Interviewer: What is the target, and where is the site?

Designer: It is a glutaredoxin domain-containing protein from flowering plants. The site spans a helix and the neighbouring strands and loops. Every structure and binding effect we discuss is computed, not measured in a laboratory.

Interviewer: The target sequence is: MEKVMRLASQRAVTVFSFSSCCMCYSVKSLFSELGVDAAIHELDEDPSGAEMERALVWLLGRKPPVPAIFIGGRLF

The starting binder, 80 residues long, is: SSDSDDEINKMFKILKRQDLDLMRYLIRILEKARKEGDDDDAEEIDKILRGLRKQLRQYEKAKNFEEFLKVRAQNKKQFS

The predicted pose of the binder on its target:
């Protein structure tokens, strides 16, 4: 929980993602097209990824919890 | 050939709808964040909104797959 909130608060736009997720790829591609410097965190590449995934499930109330988009440190 | 044109037109409709739906979703959540947030990120959010709205208008105007691909290619940025 702490790591998710810390990472999300560091940038205006933060996306938590799985590298194999098609919808996550679509979000990342669109932000890249727009020149948006969003912070991208791939949960399947992070040692804390399982803990962060559980936290995002709790916050969103859904599975899978990705893409999880934080804007201004707030989850959407 | 007309068979190839039908397949291309079908793909165009699918891809256009997917991109429009995603752009509309992102605009909706950014507008909500802008209304409910403080001023710390307002300028960055407004910049993103302006870009998304412009992109949405361009994609809505694309009448065929060729125009759609041109809009995508012109806006694409590559990260290394």
């Amino acid at each position: 929980m702490e790591k998710v909130m810390r990472l999300a608060s560091q940038r205006a736009v933060t996306v938590f993602s799985f590298s194999s997720c098609c919808m996550c790829y679509s979000v990342k591609s669109l932000f890249s097209e727009l020149g948006v410097d969003a912070a991208i965190h791939e949960l399947d590449e992070d040692p804390s990824g399982a803990e962060m995934e559980r936290a995002l499930v709790w916050l969103l109330g859904r599975k899978p919890p990705v893409p999880a988009i934080f804007i201004g440190g707030r989850l959407f | 050939s007309s068979d190839s044109d039908d397949e291309i037109n079908k793909m165009f409709k699918i891809l256009k709808r997917q991109d429009l739906d995603l752009m509309r979703y992102l605009i909706r959540i950014l507008e909500k964040a802008r209304k409910e947030g403080d001023d710390d990120d307002a300028e960055e959010i407004d910049k993103i909104l302006r870009g998304l709205r412009k992109q949405l208008r361009q994609y809505e105007k694309a009448k065929n797959f060729e125009e759609f691909l041109k809009v995508r290619a012109q806006n694409k940025k590559q990260f290394s």

The first trial is I14M+L30F, in the binder's first helix. Neither old residue has defined contacts, because the starting design cannot be placed reliably on the target. Which direction does predicted binding move?

Designer: Upward, and both changes stay. Binder Phe30 packs against target Val13, Phe31 and Ile71, while Met14 finds no lasting partner. An aromatic ring plausibly suits that greasy patch, though the two changes are not separated.

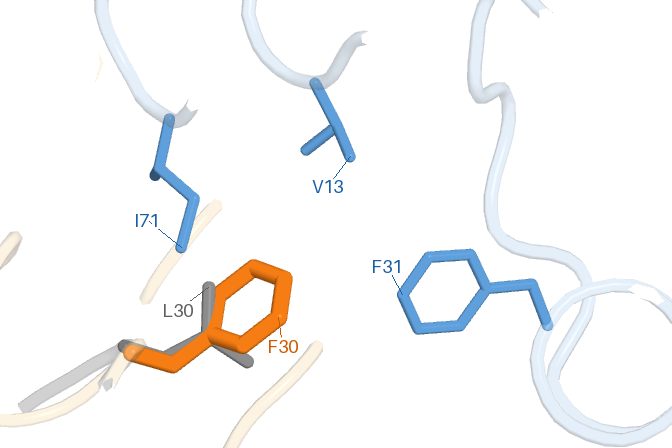
L30F beside target Val13, Phe31 and Ile71, with the old side chain gray, the new one orange and target residues blue. Only one of the repeated predictions is pictured each time, with dashes for its possible hydrogen bonds; the text goes by what most predictions agree on, which may be fewer bonds.

Interviewer: Next is K32R+D41Y+K47R. Binder Lys32 lies against target Phe76. In the second helix, Asp41 meets target Ala12 and Lys47 has no regular partner. Is this predicted to be favourable or unfavourable?

Designer: Strongly unfavourable. The binder no longer has a reliable placement, so there are no contacts to show which change is responsible.

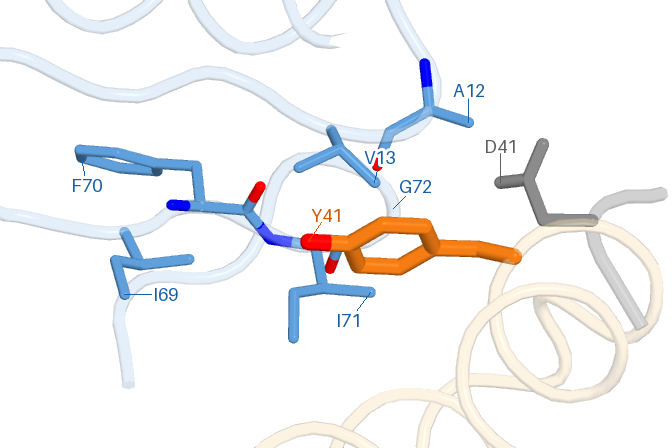
D41Y overlaid on the earlier design's pose, near target Ala12, Ile71 and Gly72.

Interviewer: In G37L+Q55L, the binder's loop residue Gly37 grazes target Arg74, while Gln55, in the second helix, hydrogen-bonds to target Glu33 and rests on Leu34. True or false: modelled binding weakens.

Designer: False, it strengthens, and both carry forward. Binder Leu37 covers target Ile71 and Phe76, whereas Leu55 only brushes target Leu30 and Glu33. Added hydrophobic burial at the loop may outweigh the lost hydrogen bond.

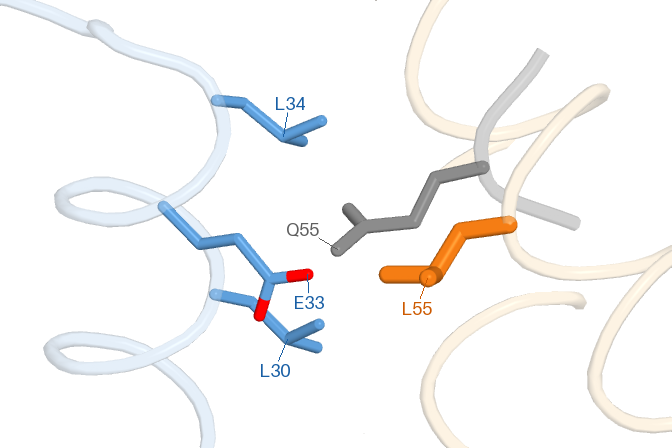
Q55L with target Leu30, Glu33 and Leu34.

Interviewer: Take K32R+R72T. Binder Lys32 rests on target Phe76, and Arg72, in the third helix, skims target Ser29. Does this strengthen predicted binding?

Designer: No, it gets much weaker. Binder Arg32 hydrogen-bonds to the backbone of target Phe76, and Thr72 grazes target Cys22, Tyr25 and Ser26. The binder shifts, pulling its Leu22 off target Met23, Ser26 and Val27, which may be the cost.

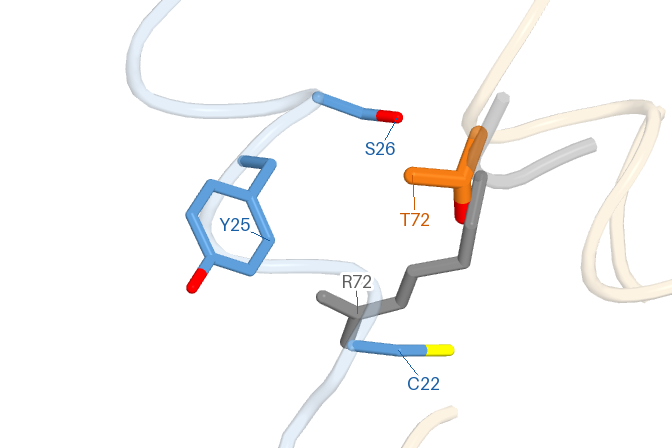
R72T near target Cys22, Tyr25 and Ser26, with the old binder overlaid on the new pose.

Interviewer: What about L22A+D41Y+R72T? Binder Leu22 covers target Met23, Ser26, Val27 and Leu30. Asp41 lightly touches target Ala12 and Gly72, and Arg72 skims target Ser29. Is association disrupted in the model?

Designer: Yes, it is. Binder Ala22 only grazes target Pro67, although Tyr41 packs on target Ala12, Ile71 and Gly72, and Thr72 on target Cys22 and Tyr25. The binder moves, taking its Leu26 and Phe30 off target Phe31. Losing that hydrophobic contact probably hurts.

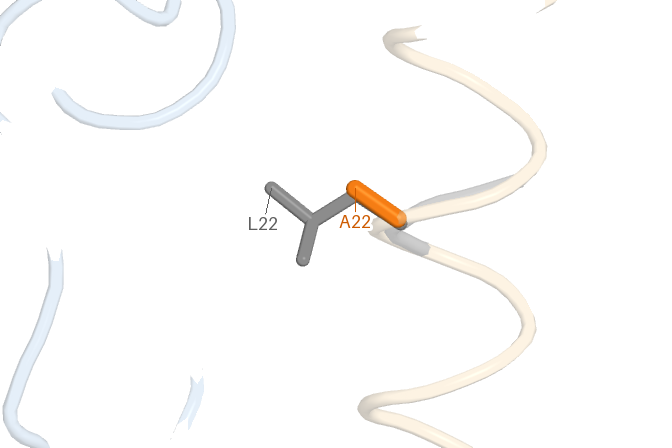
L22A, with the old binder overlaid on the new pose and no target residue near enough to draw.

Interviewer: Now R72T alone, replacing the arginine that skims target Ser29. Which way does computed binding go?

Designer: Sharply downward. Binder Thr72 grazes target Cys22, Tyr25 and Ser26, and Leu22 again loses its seat as the binder shifts. This change suffices to unsettle this design, though arginine's faint contact does not explain why.

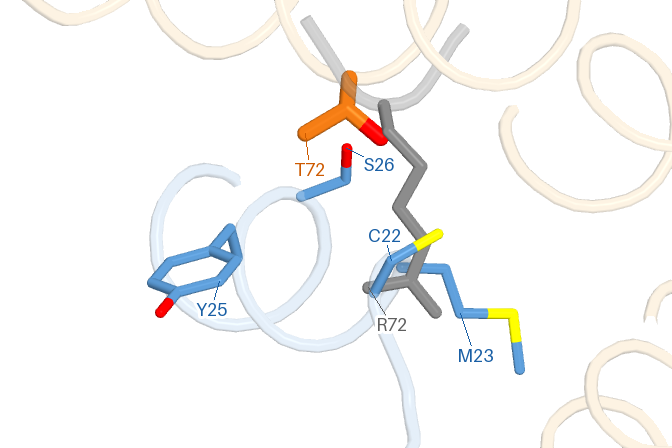
R72T near target Cys22, Met23, Tyr25 and Ser26, with the old binder overlaid on the new pose.

Interviewer: Binder Lys47 has no consistent target contact. Is K47R alone favourable or unfavourable in the prediction?

Designer: Neither; it looks neutral. Arginine keeps the charge and finds no lasting partner either, so lysine stays.

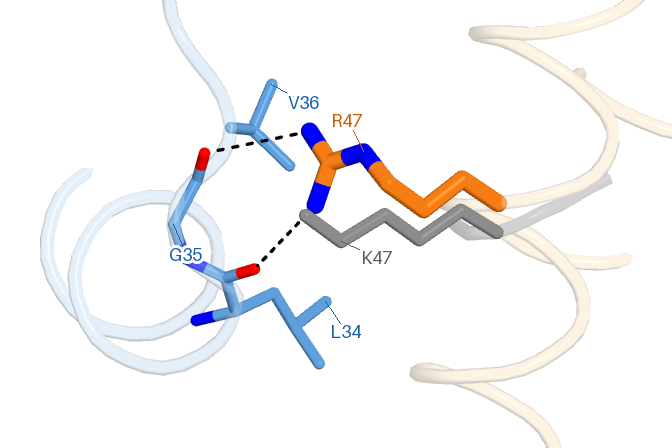
K47R near target Leu34, Gly35 and Val36.

Interviewer: Then D41Y alone, where the aspartate just reaches target Ala12 and Gly72. True or false: it makes a weaker predicted binder.

Designer: False, a stronger one, and it is kept. Binder Tyr41 packs against both residues. Its broad ring likely covers these small, uncharged residues better than a short carboxylate can.

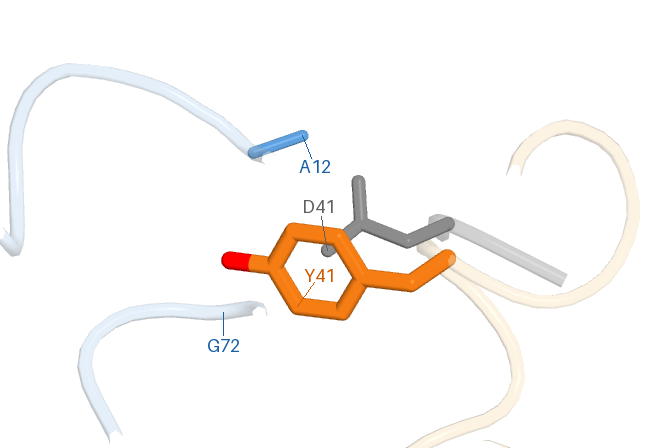
D41Y with target Ala12 and Gly72.

Interviewer: L55Q restores glutamine where the binder's leucine brushes target Leu30 and Glu33. Does it strengthen modelled binding?

Designer: No, binding stays about the same, so leucine remains. Binder Gln55 hydrogen-bonds to target Glu33, but binder Leu22 loses touch with target Leu30. This suggests G37L supplied the gain in the earlier pair.

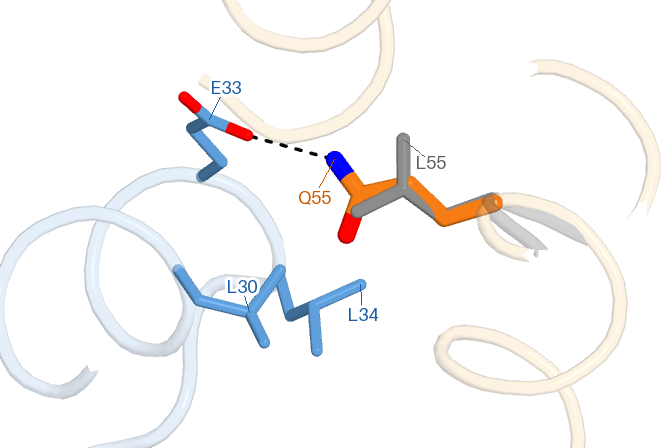
L55Q with target Leu30, Glu33 and Leu34.

Interviewer: Consider D19M+L55Q+F79A. Binder Asp19, in the first helix, has no stable contact, Leu55 brushes target Leu30 and Glu33, and Phe79, near the end, rests on target Ser32. Does this disrupt predicted association?

Designer: No, it promotes it, and all three carry forward. Binder Met19 packs on target Leu30, Gln55 on target Leu34, and both Ala79 and Lys76 on target Glu33. Methionine against leucine is a plausible hydrophobic gain, but its share is not isolated.

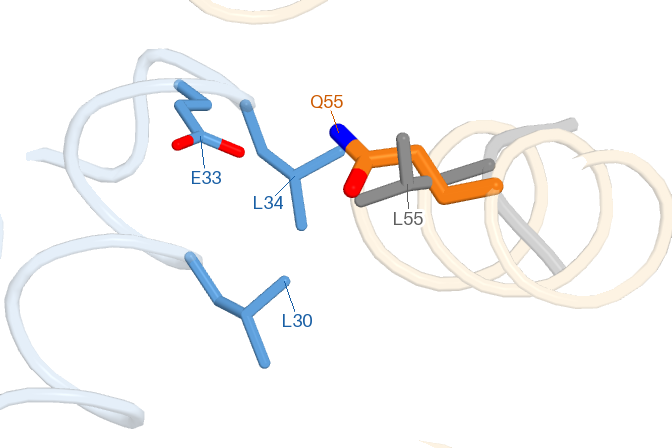
L55Q, one of three changes, beside target Leu30, Glu33 and Leu34.

Interviewer: With A33E+K76A, binder Ala33 starts against target Ile71 and Phe76, and binder Lys76 against target Glu33. Where does predicted binding move?

Designer: Far downward, with no dependable placement left. Pushing a larger, charged side chain into a snug hydrophobic spot is the likely problem, though trimming the lysine may contribute.

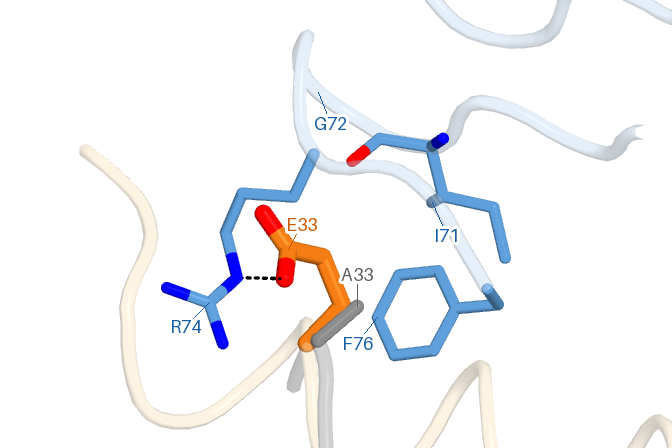
A33E with target Ile71, Gly72, Arg74 and Phe76.

Interviewer: K76Q replaces that same lysine beside target Glu33. Favourable or unfavourable, as computed?

Designer: Neither, and it is not adopted. Binder Gln76 also lies against target Glu33, so the positive charge seems dispensable.

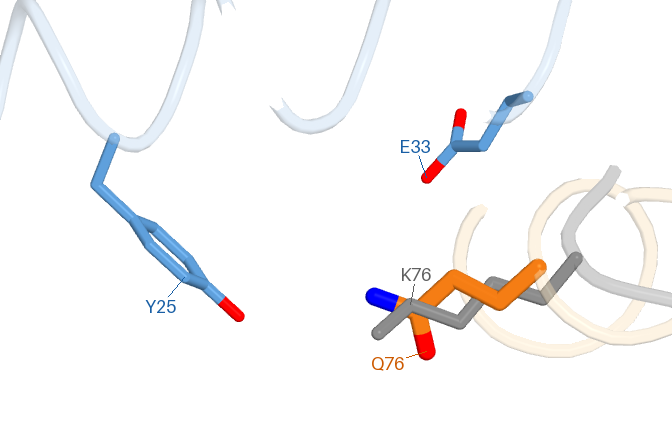
K76Q near target Tyr25 and Glu33.

Interviewer: Next, Y41R+K47R+R72H. Binder Tyr41 covers target Ala12 and Gly72, Lys47 has no steady partner, and Arg72 grazes target Ser29 and Glu33. True or false: predicted binding weakens.

Designer: True. Binder Arg47 hydrogen-bonds to the backbone of target Leu34 and Gly35, and His72 to target Glu33. But Arg41 keeps only target Gly72, binder Ile45 leaves target Ile71, and Lys76 leaves target Glu33. The new bonds apparently do not repay the lost packing.

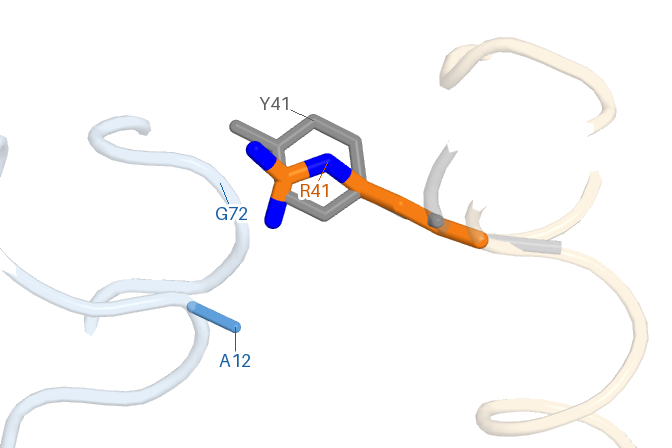
Y41R with target Ala12 and Gly72.

Interviewer: In E36Y+R72W, binder Glu36, at the first helix's end, forms a salt bridge with target Arg74 and leans on Phe76. Binder Arg72 grazes target Ser29 and Glu33. Is modelled binding strengthened?

Designer: No, it gets weaker. Binder Tyr36 keeps target Phe76 but loses the salt bridge, a likely cost. Trp72 hardly reaches target Glu33, and binder Lys76 loses that contact.

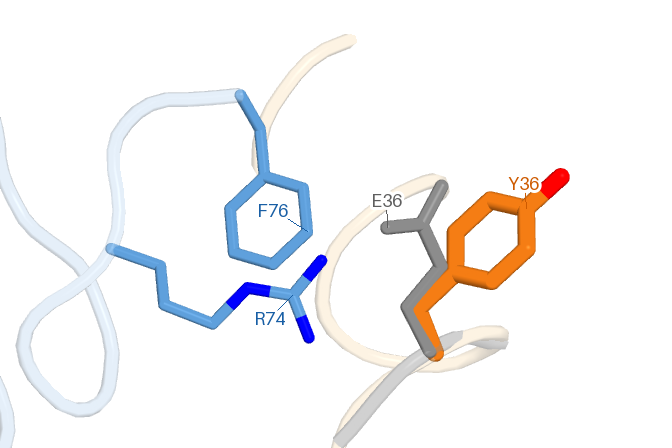
E36Y with target Arg74 and Phe76.

Interviewer: And L22V+Y25F? Binder Leu22 spans target Met23, Ser26, Val27 and Leu30, while Tyr25 skims target Arg62 and Ile69. Is computed association disrupted?

Designer: Yes. Binder Val22 retains only target Met23 and Ser26, and Phe25 also meets target Met23. Binder Leu26 picks up target Val27 and Leu30, but binder Ile29 and Ile45 lose target Ile71. Valine may be too short here, though either change could contribute.

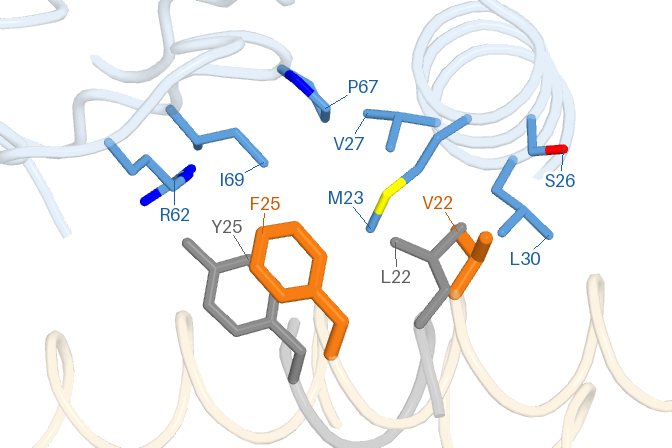
L22V+Y25F near target Met23, Ser26, Val27, Leu30, Arg62 and Ile69.

Interviewer: K76L puts leucine where the binder's lysine rests on target Glu33. Which direction does predicted binding take?

Designer: Upward, and it stays. Binder Leu76 packs on target Ser32 and Glu33. Binder Gln55 and Tyr59 gain hydrogen bonds to that glutamate, and Gln55 another to the backbone of target Leu30, although Ala79 loses contact. Leucine may seat this region better than lysine or glutamine.

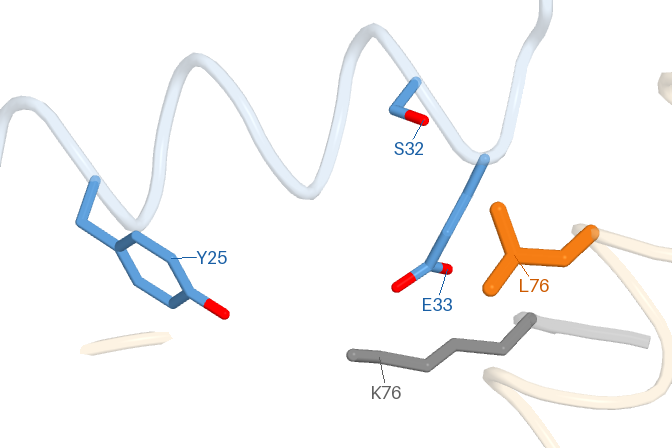
K76L near target Tyr25, Ser32 and Glu33.

Interviewer: Now M23I+R72T. Binder Met23 lies on target Leu30, and Arg72 now hydrogen-bonds to target Ser29 and rests on Glu33. Is the prediction favourable or unfavourable?

Designer: Favourable, and both are kept. Binder Ile23 holds target Leu30, and Thr72 packs on target Glu33 without the earlier shift. Perhaps the contacts acquired since then steady the binder enough to accept threonine. Neither change can be credited alone.

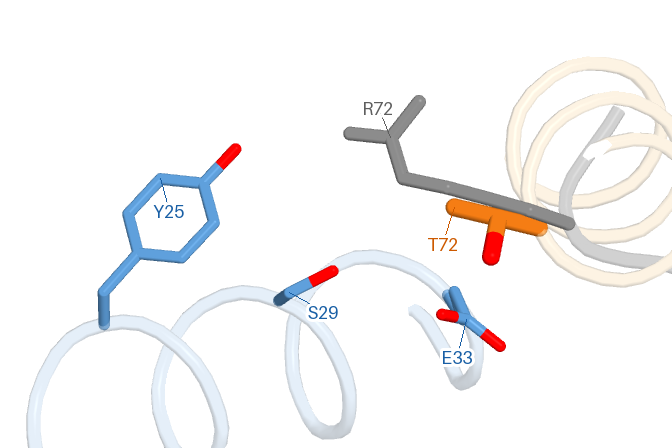
R72T near target Tyr25, Ser29 and Glu33.

Interviewer: Take Y41H+Q55N. Binder Tyr41 covers target Ala12 and Gly72. Gln55 hydrogen-bonds to target Glu33 and the Leu30 backbone, and rests on Leu34. True or false: modelled binding weakens.

Designer: True. Binder His41 keeps only target Ala12, and Asn55 merely brushes its three partners, with neither hydrogen bond. Both smaller side chains seem to lack the reach.

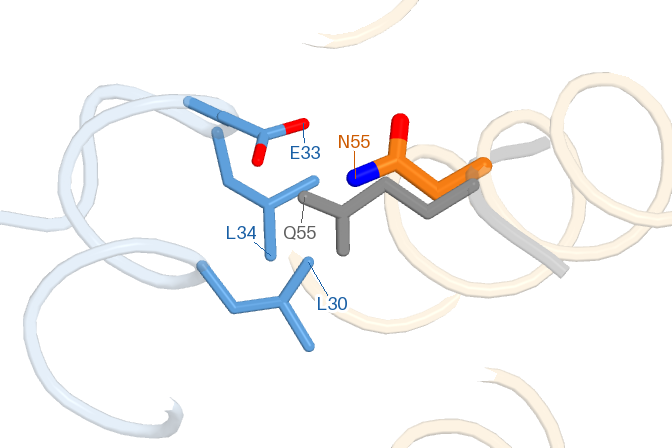
Q55N with target Leu30, Glu33 and Leu34.

Interviewer: In L22K+L37D, binder Leu22 starts on target Met23, Ser26, Val27 and Leu30, and Leu37 on target Ile71, Arg74 and Phe76. Does this strengthen predicted binding?

Designer: No, it becomes far weaker. Binder Lys22 keeps only target Leu30, and Asp37 has no stable contact. The binder shifts, and its Phe30 leaves target Phe31. Charges probably suit these largely nonpolar surfaces poorly.

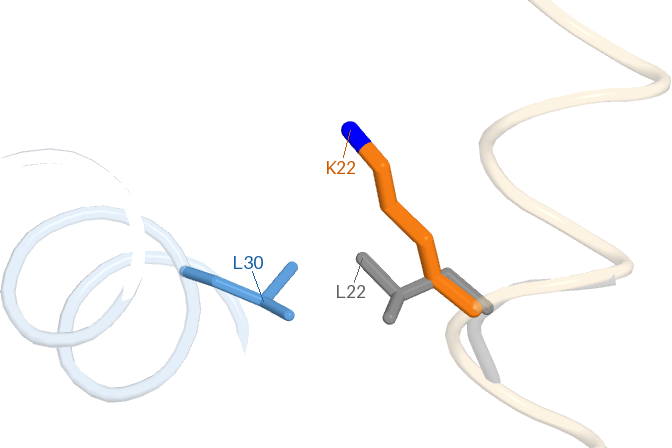
L22K near target Leu30, with the old binder overlaid on the new pose.

Interviewer: Which design comes out best overall?

Designer: The one reached with M23I+R72T, which has a confidently modelled interface and far better predicted binding than the start. Its sequence is: SSDSDDEINKMFKMLKRQMLDLIRYLIRIFEKARKELDDDYAEEIDKILRGLRKQLRQYEKAKNFEEFLKVTAQNLKQAS

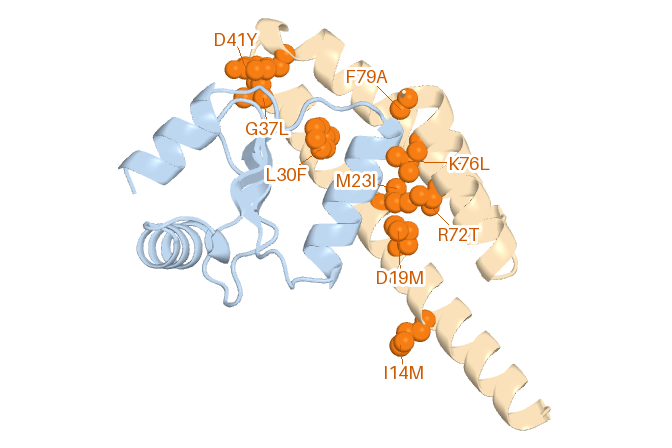
The final complex, with the target pale blue, the binder pale orange and side chains that differ from the start as orange spheres.

Interviewer: What does this target want from a binder?

Designer: The predictions favour a broad hydrophobic face. Binder Met19, Leu22 and Ile23 gather around target Leu30. Binder Leu26 and Phe30 cover target Phe31, while Ile29, a small Ala33 and Leu37 meet target Ile71 and Phe76. An aromatic Tyr41 lies over target Ala12 and Gly72.

At the edges, they favour binder Glu36 pairing with target Arg74, Gln55 and Tyr59 hydrogen-bonding to target Glu33, and Leu76 packing alongside. Binder position 47 appears to matter little, and the effect of threonine at 72 depends on the rest of the design.

They argue against charges at binder positions 22, 33, 37 and 41, shortening Leu22 or Tyr41, swapping Gln55 for asparagine, and giving up the salt bridge. Most of those warnings come from combined changes, so the blame on any one is an inference.